# Side-chain replacements in a minibinder against a STAS/SEC14 domain protein

The target was a STAS/SEC14 domain-containing protein from Bacillaceae.

Target sequence: MIKELPISEKEIVAFEAQETLTEEEFQQVAETVKSRINKYENVRLMIVLPHFVFRKVTTIESRISFLKDHLGYIEKLGLVGDEDQKLFDAVSKIVDMASDTDIRRFTLSEQEKAKEWIAE

The starting design was a helical minibinder of 93 residues: HLSAKERAELKRARNFSKEILLDIIATQKDVIEDFLKKAKNNPSIRAQLRDILRQAEQAKRDVENGGDPEAIEDALIRILFQLIDVYFQLLSQ

The predicted pose of the binder on its target:
Amino acid sequence: MIKELPISEKEIVAFEAQETLTEEEFQQVAETVKSRINKYENVRLMIVLPHFVFRKVTTIESRISFLKDHLGYIEKLGLVGDEDQKLFDAVSKIVDMASDTDIRRFTLSEQEKAKEWIAE
Amino acid sequence: HLSAKERAELKRARNFSKEILLDIIATQKDVIEDFLKKAKNNPSIRAQLRDILRQAEQAKRDVENGGDPEAIEDALIRILFQLIDVYFQLLSQ
Repeated sequence: MIKELPISEKEIVAFEAQETLTEEEFQQVAETVKSRINKYENVRLMIVLPHFVFRKVTTIESRISFLKDHLGYIEKLGLVGDEDQKLFDAVSKIVDMASDTDIRRFTLSEQEKAKEWIAE
Repeated sequence: HLSAKERAELKRARNFSKEILLDIIATQKDVIEDFLKKAKNNPSIRAQLRDILRQAEQAKRDVENGGDPEAIEDALIRILFQLIDVYFQLLSQ
């Protein structure tokens, strides 16, 4: 299930996902991100994962390709959830290598801080 | 026509890139080891992690052997997404 959040407007794309996106849901997010990049050039992405349920997908390579092609246009990336710190460190190092994106992790209780930061 | 100064700057940039790639690989290996501890009773997850470790060790050899940095970066991105996939499997076990 995917839900676009009220802060998702203009250069901010924000959504909540409770499980692995279906191909249709991923295409909706991908089109939203591409549309905002075309209009604003630099976008900010906020992803909220409250009780994420993993479902294996067979299209992971195309999702990786999409990220590689568009990461350079993402100014800020906010990850809201109770993710593992060591995994976040690995993510951050790849993002730092591949782009100038400012990436930050927030716990679920810090979601209001994330909203403030993404809008700064 | 590269000057001596330009060649020296290219060598420094190359060395900097190697250091960054090796640090990323070390961080990924730390994640793999941590996940192996969490997956003690899950042979399927452990098999995935050992394959990811093999990929990380190959990437390290490629860095050390002066392999193509772009190809190595692609490999590290693939390792990361596999680790993300495993993380969510661990949450579901």

The target site comprised helical stretches spanning Ile60 to Lys68 and Lys86 to Met97, with loop residues including Phe52, Phe54 and Asp84. The binder met it with helices 1 and 3. All structures and binding effects described here were computed, not measured. Every replacement was made in the binder, and each trial was compared with the working design, the best found up to that point.

## The rim and central face

In trial 1, variant Leu21Asn/Asp74Gln behaved as a compromised binder in the predictions. Gln74 lost the salt bridge that aspartate had made to target Lys68, while position 21 only grazed target Met97 in either form. The missing charge pair was the likelier cause.

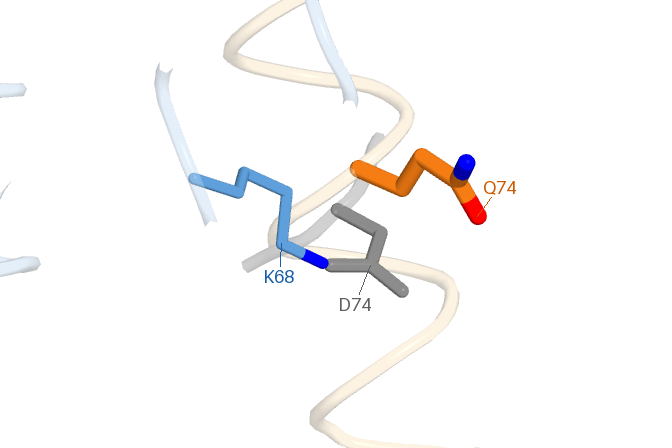
Asp74Gln beside target Lys68, with the old side chain gray, the new one orange and target residues blue. In every panel, a dashed line is a polar contact in that particular model; the text follows the consensus of the predictions, so the two can differ.

In trial 2, scoring of Leu80Phe/Tyr87His placed its predicted binding above the working design, and both replacements were carried forward. Phe80 kept target Val91 and Ile94 but left Ala90. His87 still lay against target Asp84 and Leu87, without tyrosine's backbone hydrogen bonds. Binder Asp85 gained a salt bridge to target Arg63, which may have helped.

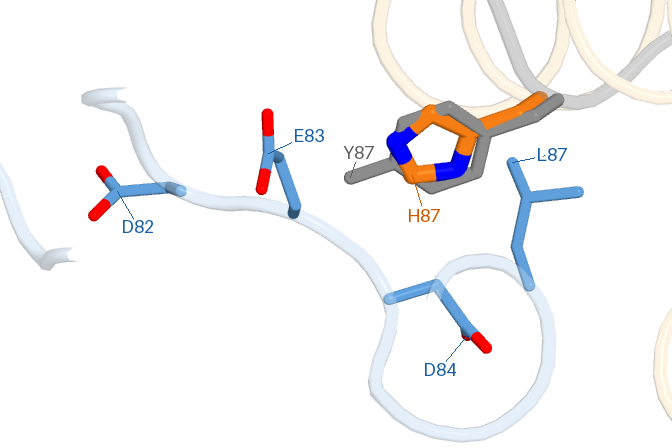
Tyr87His with target Asp82, Glu83, Asp84 and Leu87.

With Ile24Met/Leu83Asp in trial 3, predicted binding became much worse. Met24 touched target Lys93, Ile94 and Met97, as isoleucine had, and position 83 remained marginal to the interface. Those contacts did not explain the drop, though a charge replacing leucine may have disturbed the binder's own packing.

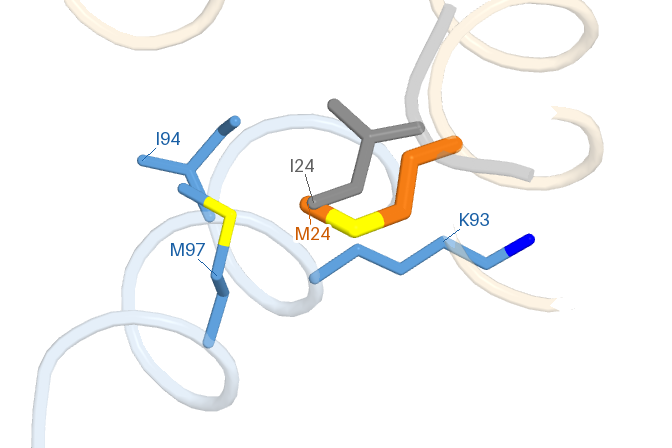
Ile24Met with target Lys93, Ile94 and Met97.

## The target's aromatic loop and helical patches

In trial 4, variant Lys38Arg/Asp85Pro/Phe88Arg was predicted to be a severely compromised binder. Arg38 preserved the salt bridge to target Asp84, but Pro85 lost the one to target Arg63, and Arg88 gave up contact with target Phe52 and Phe54. Proline within a helix and a charge beside aromatic rings were both plausible liabilities.

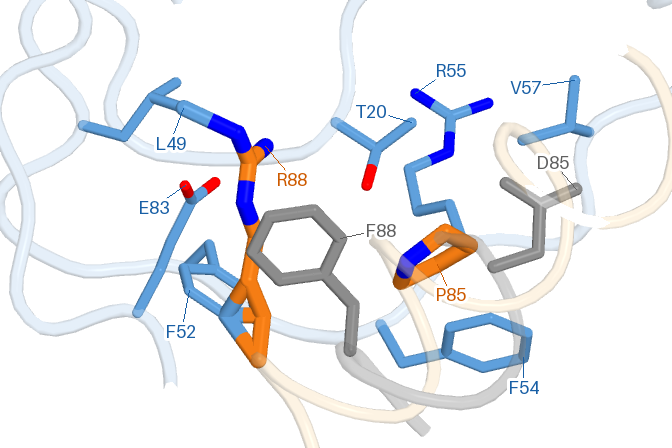
Phe88Arg and Asp85Pro near target Leu49, Phe52 and Phe54.

In trial 5, Glu73Tyr/Asp85Trp/Ser92Trp fell far below the working design in predicted binding. Tyr73 reached beyond target Met97 to Lys68, Ile94 and Ala98. However, Trp85 forfeited the salt bridge to target Arg63, and Trp92 lost serine's hydrogen bond to the backbone of target Phe54. Added bulk apparently did not compensate for these polar links.

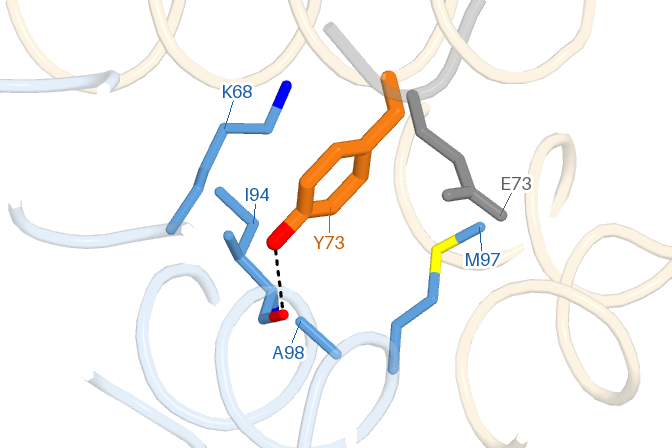
Glu73Tyr with target Lys68, Ile94, Met97 and Ala98.

For Ile20Leu/Ile24Leu/Glu73Asn in trial 6, modelled binding got much worse. All three positions had rested against target Met97. Afterwards, Leu20 had no stable contact, Leu24 retained only target Ile94, and Asn73 merely brushed the surface, suggesting poorer coverage of this hydrophobic patch.

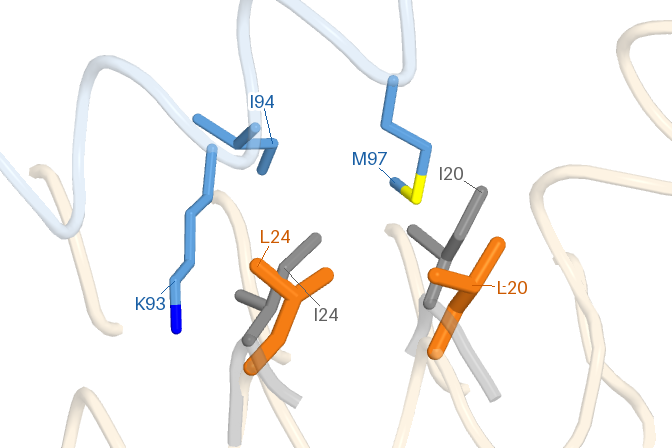
Ile24Leu and Ile20Leu near target Lys93, Ile94 and Met97.

In trial 7, variant Asp23Ser/Phe81Leu behaved as a greatly weakened binder in the model. Ser23 made a hydrogen bond to target Lys93 in place of a salt bridge. Phe81 had spanned target Ile60, Arg63, Ile64 and Leu67, whereas the smaller leucine reached only the isoleucines. The salt bridge from binder Asp85 to target Arg63 also disappeared.

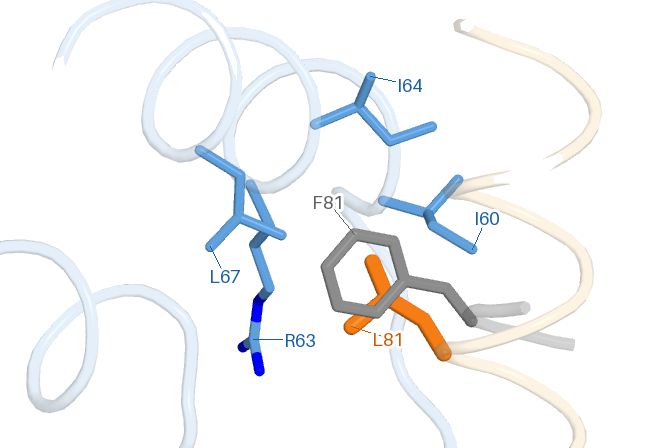
Phe81Leu with target Ile60, Arg63, Ile64 and Leu67.

In trial 8, scoring put Asp23Trp/Phe81Gln far below the working design for predicted binding. The complex could not be modelled reliably, so new contacts were unknown. The replacements removed the charge opposite target Lys93 and put a polar amide where a ring had covered a largely hydrophobic surface.

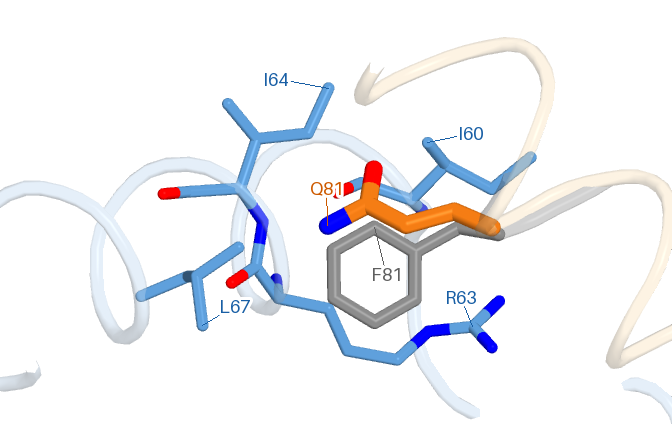
Phe81Gln, laid onto the earlier design's pose, with target Ile60, Arg63, Ile64 and Leu67.

With Arg78Phe/Ser92Ile in trial 9, predicted binding declined sharply. Phe78 contacted target Ile60 and Ile64 but could not reproduce arginine's salt bridge to target Glu61. Ile92 lost the hydrogen bond to the backbone of target Phe54. Both positions seemed better served by polar groups.

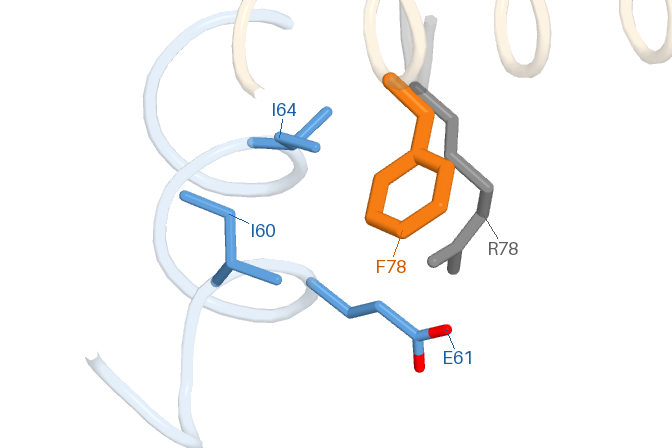
Arg78Phe with target Ile60, Glu61 and Ile64.

## Both binder helices and the flanking loops

In trial 10, variant Phe35Tyr/Phe81Tyr/Phe88Tyr was a compromised binder by prediction. Tyr35 formed a hydrogen bond to target Asp84, which lost its salt bridge with binder Lys38. Tyr81 bonded to the backbone of target Arg63 but left Leu67. Tyr88 exchanged target Leu49, Phe52 and Phe54 for Arg55, suggesting that its hydroxyl suited the nonpolar cluster poorly.

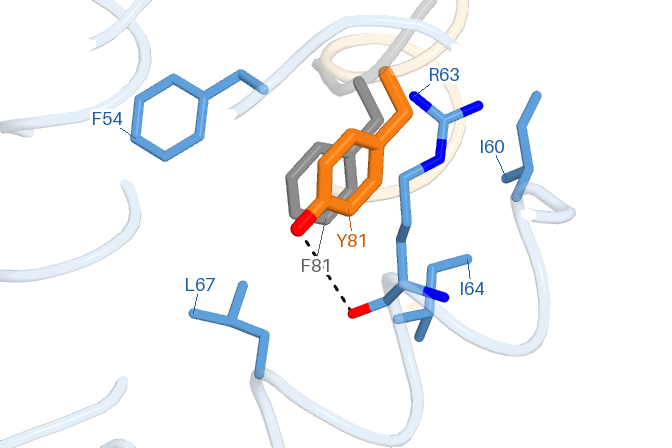
Phe81Tyr with target Phe54, Ile60, Arg63, Ile64 and Leu67.

In trial 11, Ile24Val/Gln82Lys ranked below the working design in computed binding. The shorter Val24 no longer reached target Ile94, and Lys82 lost glutamine's contact with target Ile60. Either gap could have contributed.

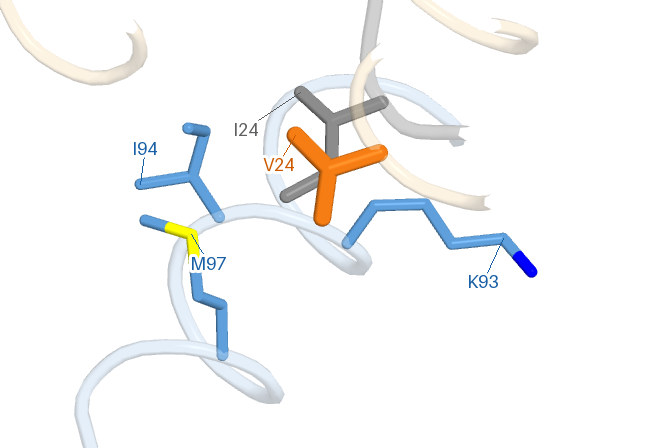
Ile24Val with target Lys93, Ile94 and Met97.

For Ala8Val/Phe35Tyr/Ser92Asn in trial 12, predicted binding got better, and all three replacements were carried forward. Asn92 hydrogen-bonded to the backbone of both target Phe52 and Phe54, where serine had reached only Phe54. Tyr35 again bonded to target Asp84 as the binder's Lys38 salt bridge was lost, and position 8 stayed off the interface. The new hydrogen bonds offered a plausible explanation, and the result suggested that trial 10 had suffered from its other tyrosines.

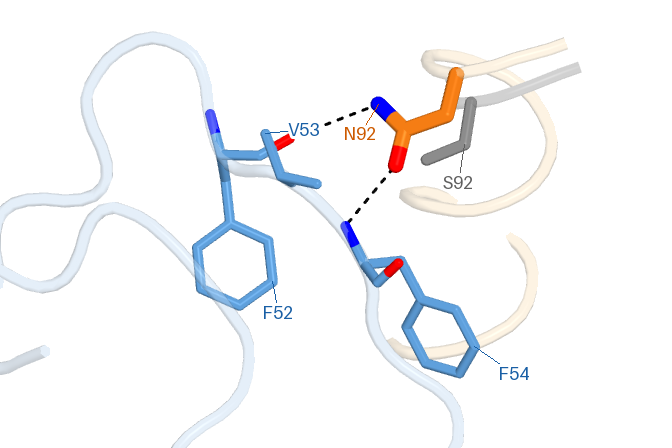
Ser92Asn with target Phe52, Val53 and Phe54.

In trial 13, variant Ala4Pro/Phe80Leu behaved as an improved binder in the predictions and became the working design. Position 4 made no lasting target contact before or after. The restored Leu80 left target Leu87 and regained Ala90, while binder Ile84 recovered its contact with target Leu87. Leucine may have fitted better, which would point to His87 as the useful change in trial 2, although neither was tested alone.

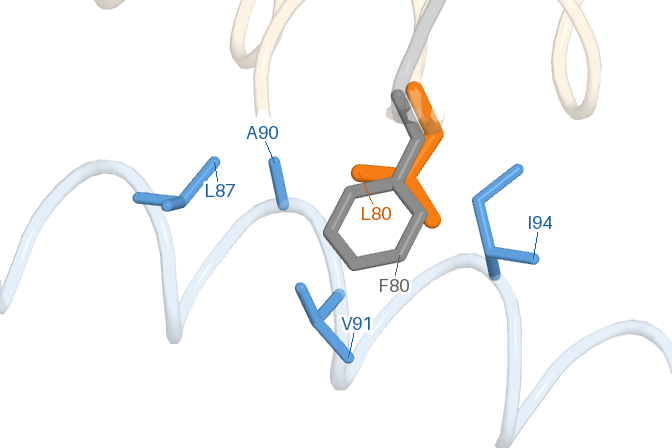
Phe80Leu with target Leu87, Ala90, Val91 and Ile94.

## The target's two helical faces

In trial 14, scoring of Glu73Asp/Phe81Trp/Gln82Met placed its predicted binding far below the working design. Trp81 retained only target Ile60, losing Arg63, Ile64 and Leu67, so the larger ring probably fitted poorly. Asp73 scarcely reached target Met97, and Met82 lost contact with target Ile60.

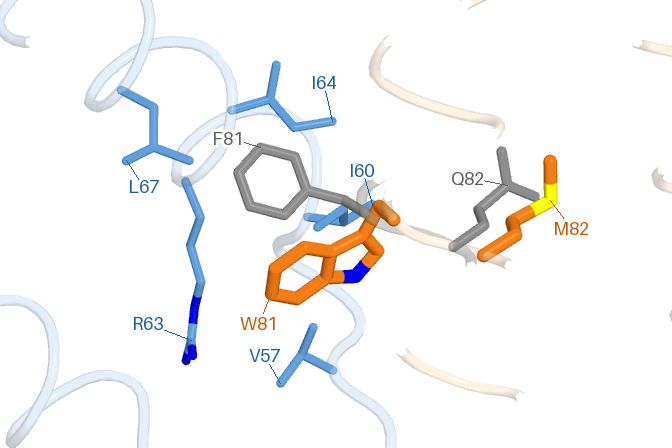
Phe81Trp and Gln82Met near target Ile60, Arg63, Ile64 and Leu67.

With Ile24Leu/His87Met in trial 15, modelled binding became much worse. Leu24 kept the same target partners as isoleucine this time. Met87 still touched target Leu87 but lost the packing and the hydrogen bond that histidine had by then established with target Asp84, a likely contributor to the decline.

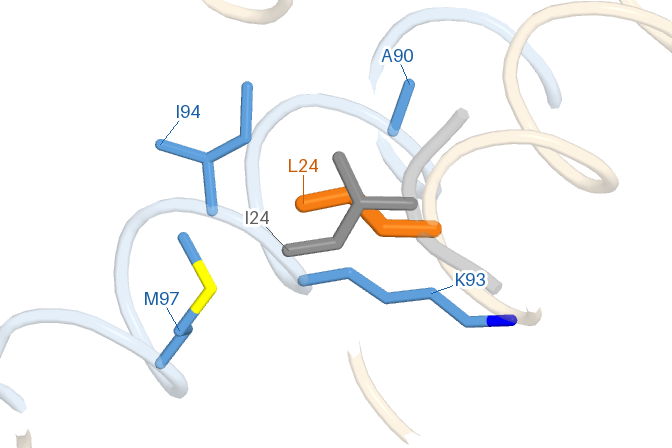
Ile24Leu with target Ala90, Lys93, Ile94 and Met97.

In trial 16, variant Asp23Glu/Val31Ile/Asp74Trp was predicted to be a severely compromised binder. Glu23 preserved the salt bridge to target Lys93, and Ile31 added contact with target Leu87. Trp74 lay against target Ile64 and Lys68 but lacked the charge to pair with the lysine, repeating the loss seen in trial 1.

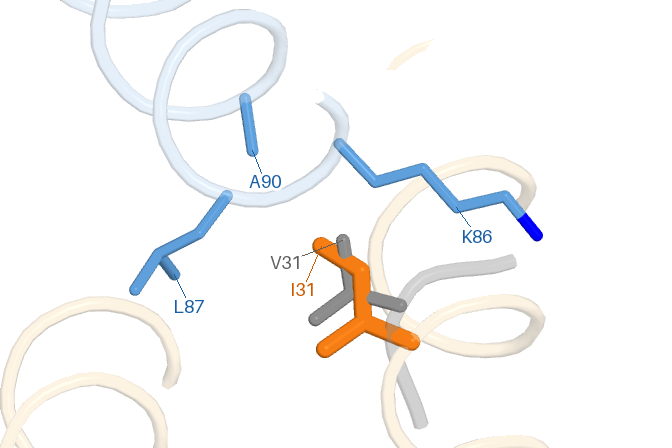
Val31Ile with target Lys86, Leu87 and Ala90.

## The complete interface

The best design overall came from trial 13 and differed from the start by Ala4Pro, Ala8Val, Phe35Tyr, Tyr87His and Ser92Asn. Its interface was modelled with confidence, and its predicted binding was far better than that of the starting design.

Final sequence: HLSPKERVELKRARNFSKEILLDIIATQKDVIEDYLKKAKNNPSIRAQLRDILRQAEQAKRDVENGGDPEAIEDALIRILFQLIDVHFQLLNQ

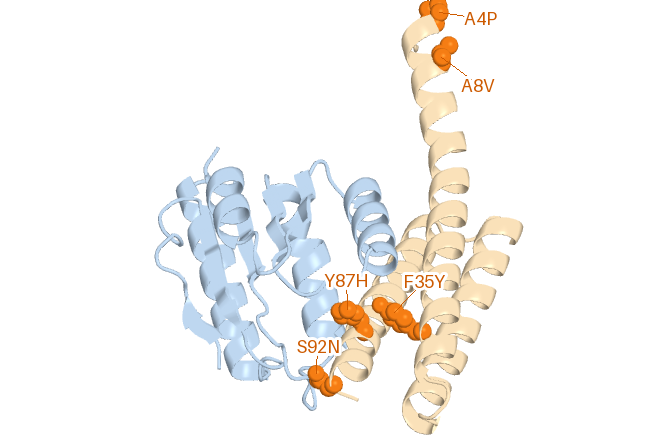
The final complex, with the target pale blue, the binder pale orange and side chains differing from the start as orange spheres.

## What the target wants from a binder

Because every trial combined replacements, preferences at single positions remained inferences. The predictions favored a closely fitted hydrophobic center. Binder Phe81 covered target Ile60, Ile64 and Leu67, and binder Phe88 met target Leu49, Phe52 and Phe54. Binder Ile20, Ile24, Ile77 and Leu80 together covered the surface running from target Ala90 to Met97.

Around this center, the predictions favored complementary charges: binder Asp23, Asp74, Arg78 and Asp85 opposite target Lys93, Lys68, Glu61 and Arg63, respectively. They also favored hydrogen-bonding side chains at the loops, with binder Tyr35 and His87 facing target Asp84, and binder Asn92 facing the backbone of target Phe52 and Phe54.

The changes to avoid were trading these polar links for hydrophobic bulk, placing proline or a possibly buried charge within helix 3, and altering binder Ile24, Phe81 or Phe88. Every variant that changed one of those three residues, even conservatively, was predicted to bind less well.